Client: A tryptophan on a loop is the landmark of this site on the target, a bacterial adenine-specific DNA methyltransferase. My starting point is an 80-residue minibinder.

Target: MEQNHASVHPRSRRKIAFGWYGGKFSHLDWLLPLLPPCHHYCEPFSGSGAVLLNREPSPVETYNDIDGEVVNFFRVLRDHSEKLIRLIALTPFSREEYYQAIYDDLDSLDDIERARRFYIRARQTRTGLAQTASLGRWANCKDTSRSGMSGVVSRWLGGVEALDAIALRLLRVQIENRPALDVIRLYDGPNTFFYCDPPYLHETRGDTKSYGFEMTEQEHQELALTLNQCQGMVAVSGYDHPVMEDLFPQSKWQKILGPQKTIHSTKDTRQEILWINYSLPQSQSDSDSVQRELF

Starting binder: SEEEFIEMIIEKMKKILKKHGVDYEIILDKDDDGETYIQLLLRLGNDVDKFFDIVEDLTKLFEENGVPLSALEIFQDFRR

Predicted structure:
Amino acid sequence: MEQNHASVHPRSRRKIAFGWYGGKFSHLDWLLPLLPPCHHYCEPFSGSGAVLLNREPSPVETYNDIDGEVVNFFRVLRDHSEKLIRLIALTPFSREEYYQAIYDDLDSLDDIERARRFYIRARQTRTGLAQTASLGRWANCKDTSRSGMSGVVSRWLGGVEALDAIALRLLRVQIENRPALDVIRLYDGPNTFFYCDPPYLHETRGDTKSYGFEMTEQEHQELALTLNQCQGMVAVSGYDHPVMEDLFPQSKWQKILGPQKTIHSTKDTRQEILWINYSLPQSQSDSDSVQRELF
Amino acid sequence: SEEEFIEMIIEKMKKILKKHGVDYEIILDKDDDGETYIQLLLRLGNDVDKFFDIVEDLTKLFEENGVPLSALEIFQDFRR
Repeated sequence: MEQNHASVHPRSRRKIAFGWYGGKFSHLDWLLPLLPPCHHYCEPFSGSGAVLLNREPSPVETYNDIDGEVVNFFRVLRDHSEKLIRLIALTPFSREEYYQAIYDDLDSLDDIERARRFYIRARQTRTGLAQTASLGRWANCKDTSRSGMSGVVSRWLGGVEALDAIALRLLRVQIENRPALDVIRLYDGPNTFFYCDPPYLHETRGDTKSYGFEMTEQEHQELALTLNQCQGMVAVSGYDHPVMEDLFPQSKWQKILGPQKTIHSTKDTRQEILWINYSLPQSQSDSDSVQRELF
Repeated sequence: SEEEFIEMIIEKMKKILKKHGVDYEIILDKDDDGETYIQLLLRLGNDVDKFFDIVEDLTKLFEENGVPLSALEIFQDFRR
């Protein structure tokens, strides 16, 4: 009977500012227990910051991405949160806003307007992941939106409300916009933990045009060489691929199997993998116990 | 069954997407409450008009089948 005032107590909720297709947000239950405590937590390929925003804070935290627009968004959200959030909340879901966000020249805009337009481009819809009613989406055939566009607008507004919590979380975070290798070399040390979620191998994407800041096989080789020389702890995400196996040999790295995702449009399966250079705590978990038996 | 219903919805989505001639991917995922939802990636380049036309058609599909729009998350990669 207690907690009739549930709205008085902030509930622990996972934080995401915008969706990141195929990102780690849906894997956090699997991933977070595998990441060690550390003094300095650094994400050289942070993107949406899904892991950083949702792990237990470390004394020093570094967000990095090479994409200047996502970095600008998080800097502005941290440093000018009230103004940015207000401008986003006043932005209608409309064709005209998307035209401006996509076709206007960003070089002529101040940082706050660039951040707002980045959010429009990145935040297509937000499911009510943190705000979804417990009614079960698929069992409620009668509870349809009276207007499809109002349903999309409703999800847009729910995502805007979450930005305050993210801004507060970012107050303790150092935000970099540098090549990942430079960040790794700068911060490497015995008290640093790097979580690396680099982009897909270029040859496996099938797209002939670059989508933002992709990495080639040679760039993956350079990353792996640098990570194999780190003093700090390292975890590297990827998909099961022979090239990655060669780059992170099991003589030096523990390979941990993660979730599989079915790509329903093609019926293919992608096997998530984490390579780590540190020891996991003793655990009776199914996947962890199998991987630790090597010693 | 729920799984059969979800697959029927996905197949109808594929028909709409093929009619628009768009490159796409579909993944089923779970939210924090354990509810299944659909992630849809659209590769439209910068074609805002086609994006909104597809959103409109998918919205109608979901409404016609009693599926709340919260079950769908649409992504468009507008980088570059």

Consultant: That landmark is the target's Trp138. Every structure and binding outcome here is computed, not measured.

Client: Does the Phe51Tyr variant bind more tightly than the starting design?

Consultant: No, predicted binding is essentially unchanged. In the binder's second helix, Phe51 lies against the target's Tyr98 and Gln124. Tyrosine hydrogen-bonds to the Gln124 backbone but leaves Tyr98 as the pose shifts, apparently an even trade.

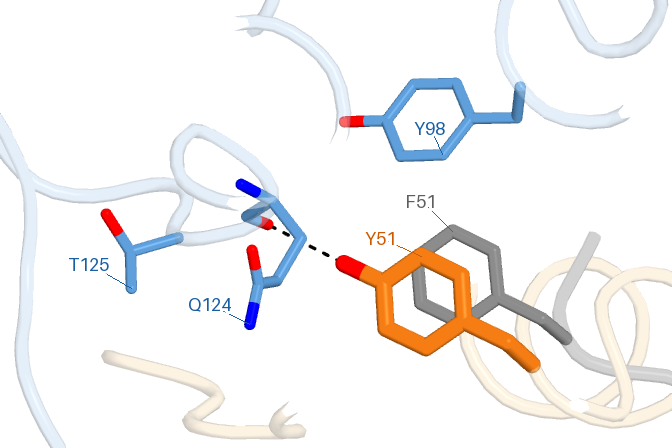
Phe51Tyr beside Tyr98, Gln124 and Thr125, with the old side chain gray, the new one orange and target residues blue. In every panel, a dashed line is a polar contact in that particular model; some don't hold up in repeat predictions, and the text doesn't count them.

Client: Is Phe5Tyr + Ile10Ala + Leu41Phe + Phe52Tyr likely to make the binder stickier?

Consultant: No, it is predicted to be far less sticky. The original side chains meet the target's Trp138, His264 (only lightly), Tyr21 and the Phe93 to Tyr98 patch, respectively. The variant cannot be placed reliably, and no single substitution can be blamed.

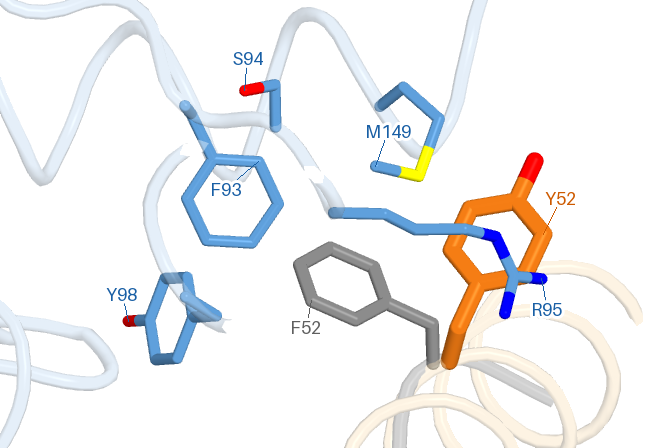
Phe52Tyr laid onto the earlier pose, near the target's Phe93, Arg95 and Tyr98.

Client: Does Phe5Tyr + Glu7Asp + Phe52Glu + Asp53Gln bind less well?

Consultant: Yes, less well in the prediction, with an uncertain pose. Binder Glu7 and Asp53 originally form salt bridges with the target's Lys267 and Arg95. Shortening one acid, neutralizing the other and charging position 52 could each cost something, as could the hydroxyl at 5.

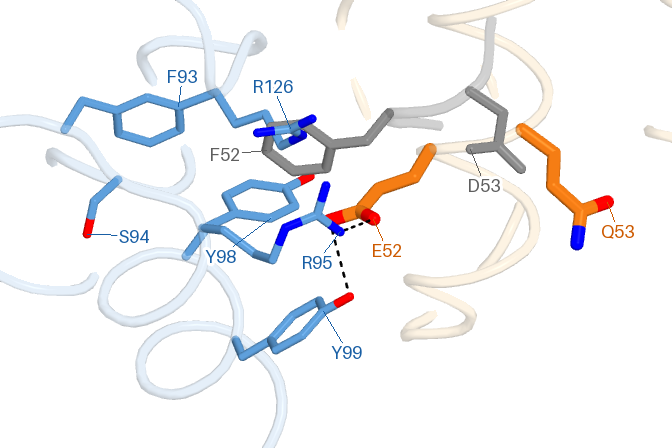
Phe52Glu + Asp53Gln near the target's Phe93, Arg95 and Tyr98.

Client: Does Ile9Arg + Val67Ser outperform the best design so far?

Consultant: No, they are expected to perform alike. Binder Ile9 grazes the target's Trp138 and Val67 rests on it, while neither replacement keeps a steady contact. The pose shifts and binder Phe5, Ile6 and Ile38 also leave Trp138. The contacts don't explain why this costs so little.

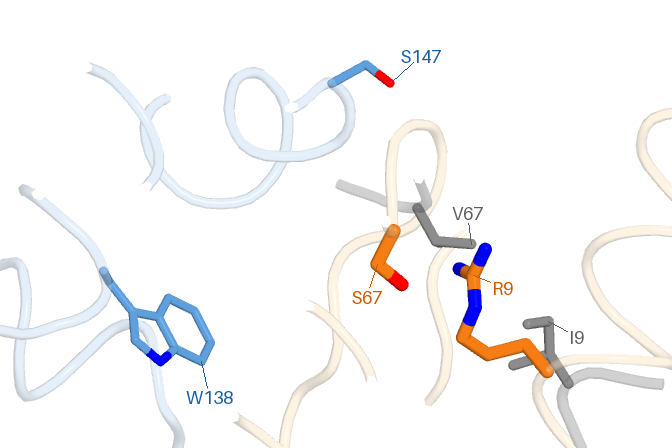
Val67Ser + Ile9Arg near the target's Trp138 and Ser147.

Client: Would Phe52Gln + Ser70Ala gain or lose affinity?

Consultant: It is predicted to lose affinity, and its placement is unclear. Binder Ser70 has no lasting target contact, whereas Phe52 nestles among the target's Phe93, Ser94, Arg95 and Tyr98. Losing that ring is the likelier cause, though it is not isolated.

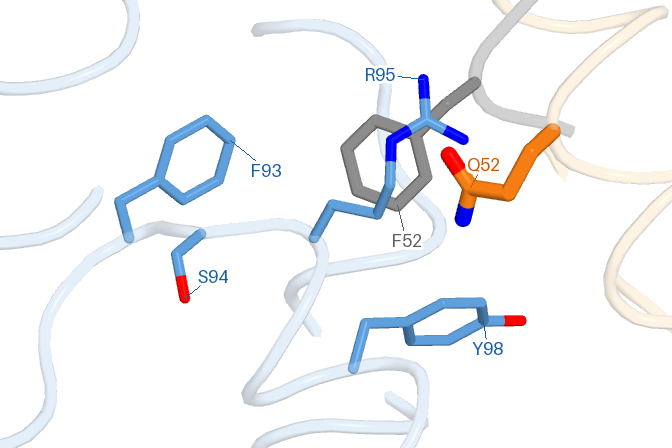
Phe52Gln near the target's Phe93, Ser94, Arg95 and Tyr98.

Client: What does Ile27Glu + Glu73Asp do to binding?

Consultant: It weakens predicted binding and leaves the pose unresolved. Ile27, on the binder's first strand, leans on the target's Tyr21, while Glu73 only brushes the target's Gly19, Thr125 and Arg126. A charge may suit that tyrosine poorly, but the shorter acid could matter too.

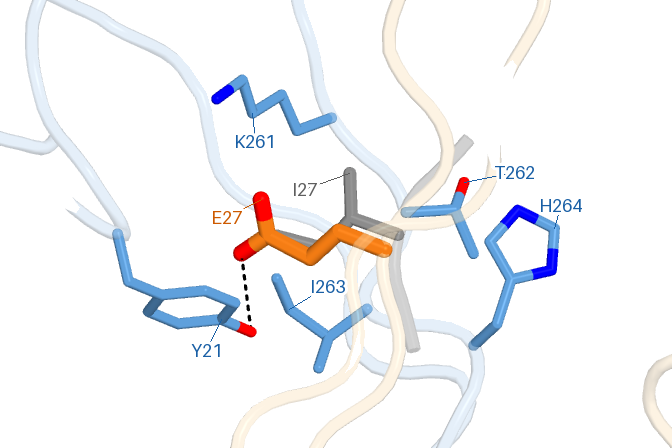
Ile27Glu near the target's Tyr21, Lys261 and Ile263.

Client: Does Phe5Val + Gln39Thr + Phe51His + Phe75Met bind more tightly?

Consultant: No, computed binding is far weaker, with no dependable pose. The original residues all touch target aromatics: Trp138, Tyr21, Tyr98 and the Trp20 and Tyr21 pair, respectively. Smaller or more flexible replacements plausibly cover those rings less well.

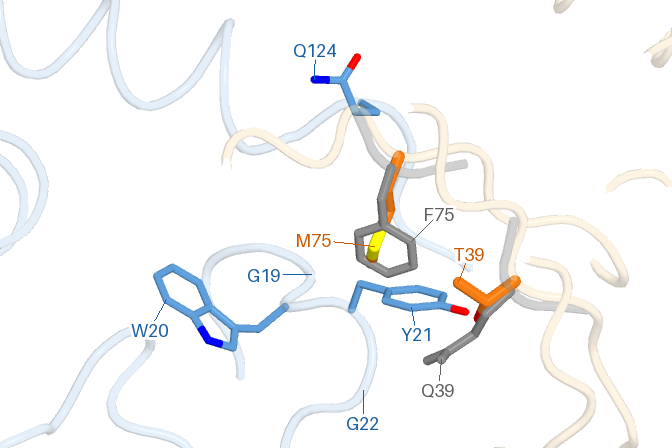
Phe75Met + Gln39Thr laid onto the earlier pose, near the target's Gly19, Trp20 and Tyr21.

Client: Is Phe75Arg likely to make it stickier?

Consultant: No, the prediction is much less sticky. Phe75, on the binder's third strand, covers the target's Gly19, Trp20 and Tyr21. Arginine alone leaves the pose in doubt, suggesting that this loop prefers a flat, nonpolar ring to a flexible, charged chain.

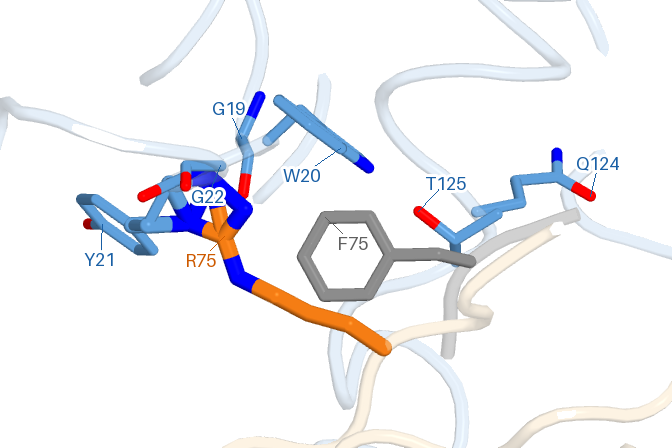
Phe75Arg near the target's Gly19, Trp20 and Tyr21.

Client: Does Pro68Asp + Leu69Pro bind less well?

Consultant: No, it is predicted to bind better and becomes the best design so far. In this binder loop, Asp68 keeps proline's contact with the target's Arg137 and adds a backbone-to-backbone hydrogen bond. Pro69 skims the target's Thr127, where leucine had no steady partner. Moving the proline frees a backbone NH and may set the loop's shape favorably.

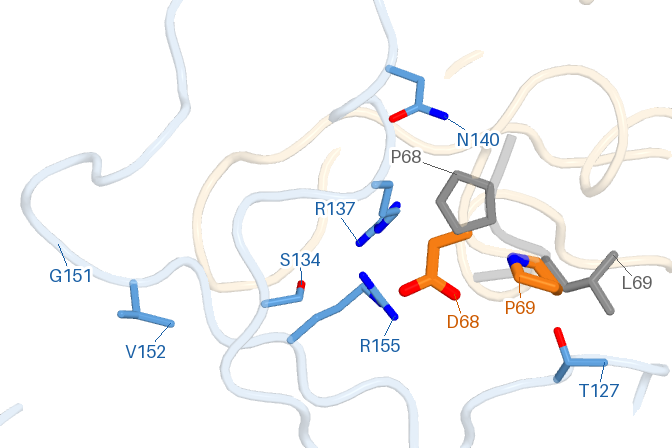
Pro68Asp + Leu69Pro near the target's Thr127 and Arg137.

Client: Does adding Leu28Glu outperform that design?

Consultant: Yes, it does in the prediction, and it is carried forward. Leu28 on the binder's first strand simply rests against the target's His264. Glutamate hydrogen-bonds to that histidine and pairs its backbone with the target's Thr262. Nearby binder residues gain bonds to the target's Ser26 and His27, apparently outweighing a few lost elsewhere.

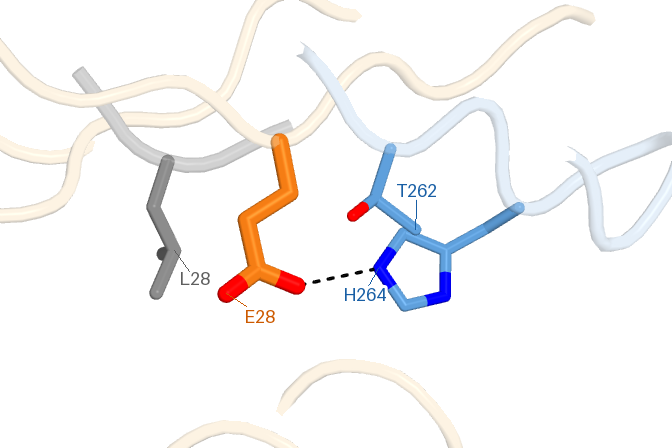
Leu28Glu beside the target's Thr262 and His264.

Client: Would Asp32Gly + Val67Leu gain or lose affinity?

Consultant: It is expected to lose affinity. Binder Asp32 forms a salt bridge with the target's Arg14 and hydrogen bonds around Ser26; glycine has only a backbone bond to the target's Arg11. Leu67 still meets Trp138, but binder Asp68 loses its backbone bond to Arg137, so either substitution could contribute.

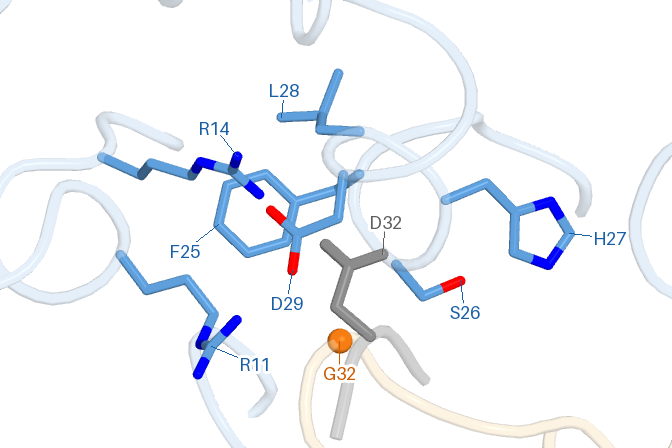
Asp32Gly near the target's Arg11, Arg14 and Ser26.

Client: What does Asp33His do?

Consultant: Nothing notable; predicted binding holds steady, and Asp33 stays. This binder loop residue trades a salt bridge with the target's Arg11 for simple contact with it, so that charge pair seems dispensable.

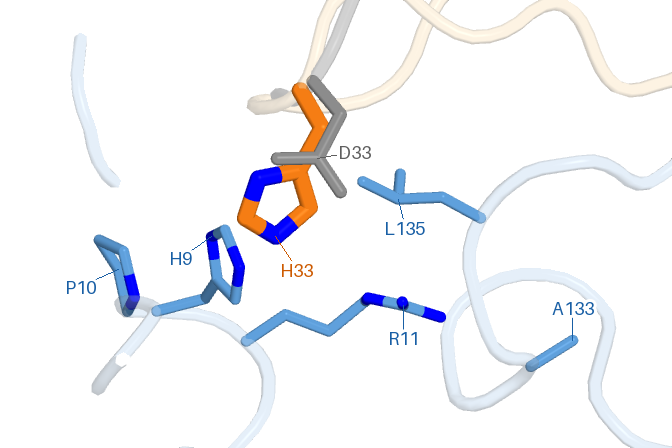
Asp33His near the target's His9, Pro10 and Arg11.

Client: Does Ile27Met + Asp32Glu + Glu63Lys + Asp77Glu bind more tightly?

Consultant: Yes, it is modelled as tighter and becomes the best design so far. Met27 keeps isoleucine's contacts with the target's Tyr21, Lys261 and Ile263 and adds Gly22. Glu32 retains the Arg14 salt bridge but sheds its hydrogen bonds, and Lys63 gives up a faint touch on the target's Gly148. Glu77 turns a glancing contact into a fit against the target's Tyr211 and a bond to the Gly212 backbone. Longer reach may help, but the credit cannot be divided.

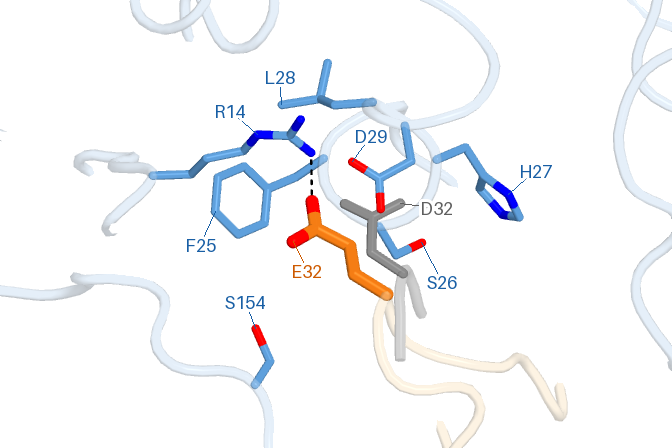
Asp32Glu near the target's Arg14, Ser26 and Asp29.

Client: Is Phe51Leu likely to make it stickier?

Consultant: No, it is predicted to be less sticky. Binder Phe51 now spans the target's Phe93, Tyr98 and Thr125, while leucine reaches only Tyr98. The salt bridge from binder Glu73 to the target's Arg126 also goes. Since tyrosine was tolerated earlier, a broad aromatic ring seems to matter.

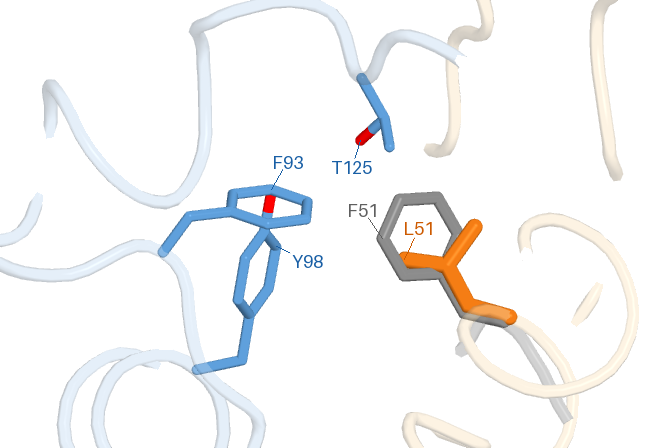
Phe51Leu beside the target's Phe93, Tyr98 and Thr125.

Client: Does Ile26Glu + Asp29Asn + Glu32Asp + Arg80Leu bind less well?

Consultant: Yes, far less well by the prediction, and the pose shifts. Binder Glu26 makes new hydrogen bonds but loses backbone pairing with the target's His264. Asn29 gives up a salt bridge with the target's Lys261 and bonds to Ser26 and His27, while Asp32 still pairs with Arg14. Leu80 loses arginine's bonds to the target's Ala101 and Asp104 backbones. The losses may add up.

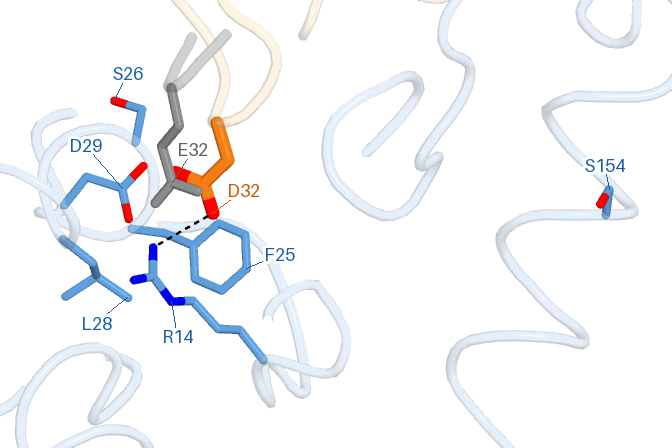
Glu32Asp near the target's Arg14, Ser26 and Asp29.

Client: Does Ala71Asp + Glu77Arg outperform the best design so far?

Consultant: No, it is predicted to underperform badly. Both binder loop residues gain salt bridges, Asp71 with the target's Arg137 and Arg77 with its Glu214, though the Gly212 bond disappears. Confining a charge where alanine sat against the target's Trp138 may be costly, but the contacts don't explain so large a drop.

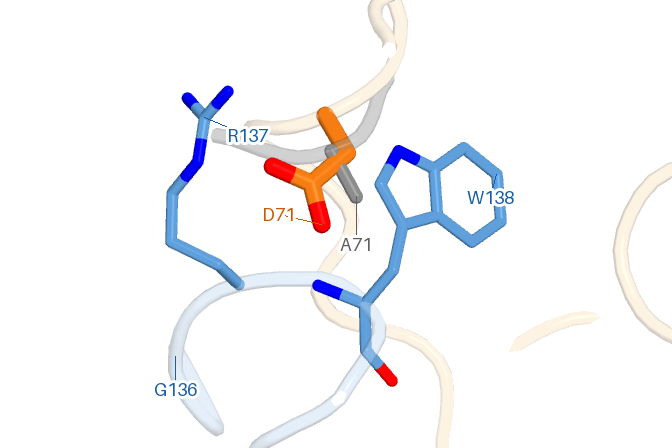
Ala71Asp beside the target's Gly136, Arg137 and Trp138.

Client: Which design comes out best overall?

Consultant: The one carrying Ile27Met + Leu28Glu + Asp32Glu + Glu63Lys + Pro68Asp + Leu69Pro + Asp77Glu. It is predicted to bind far better than the start, with a confidently modelled interface.

Final binder: SEEEFIEMIIEKMKKILKKHGVDYEIMEDKDEDGETYIQLLLRLGNDVDKFFDIVEDLTKLFKENGVDPSALEIFQEFRR

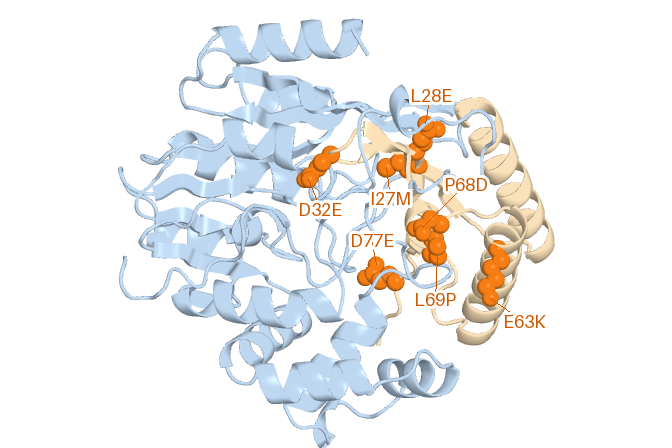
The final complex, with the target pale blue, the binder pale orange and side chains that differ from the start as orange spheres.

Client: So what does this target want from a binder?

Consultant: The predictions favor aromatic rings at binder position 75, over the target's Gly19 to Tyr21 loop, and at 51 and probably 52, against its Phe93 and Tyr98. They favor glutamate at 28 for the target's His264, and Asp68 with Pro69 beside its Arg137. With less certainty, they favor a nonpolar side chain at 27, an acid at 32 facing the target's Arg14, glutamate at 77 and alanine at 71. Binder positions 9, 33 and 67 appear more forgiving. The predictions disfavor arginine at 75 and leucine at 51, and an extra salt bridge does not always improve predicted binding.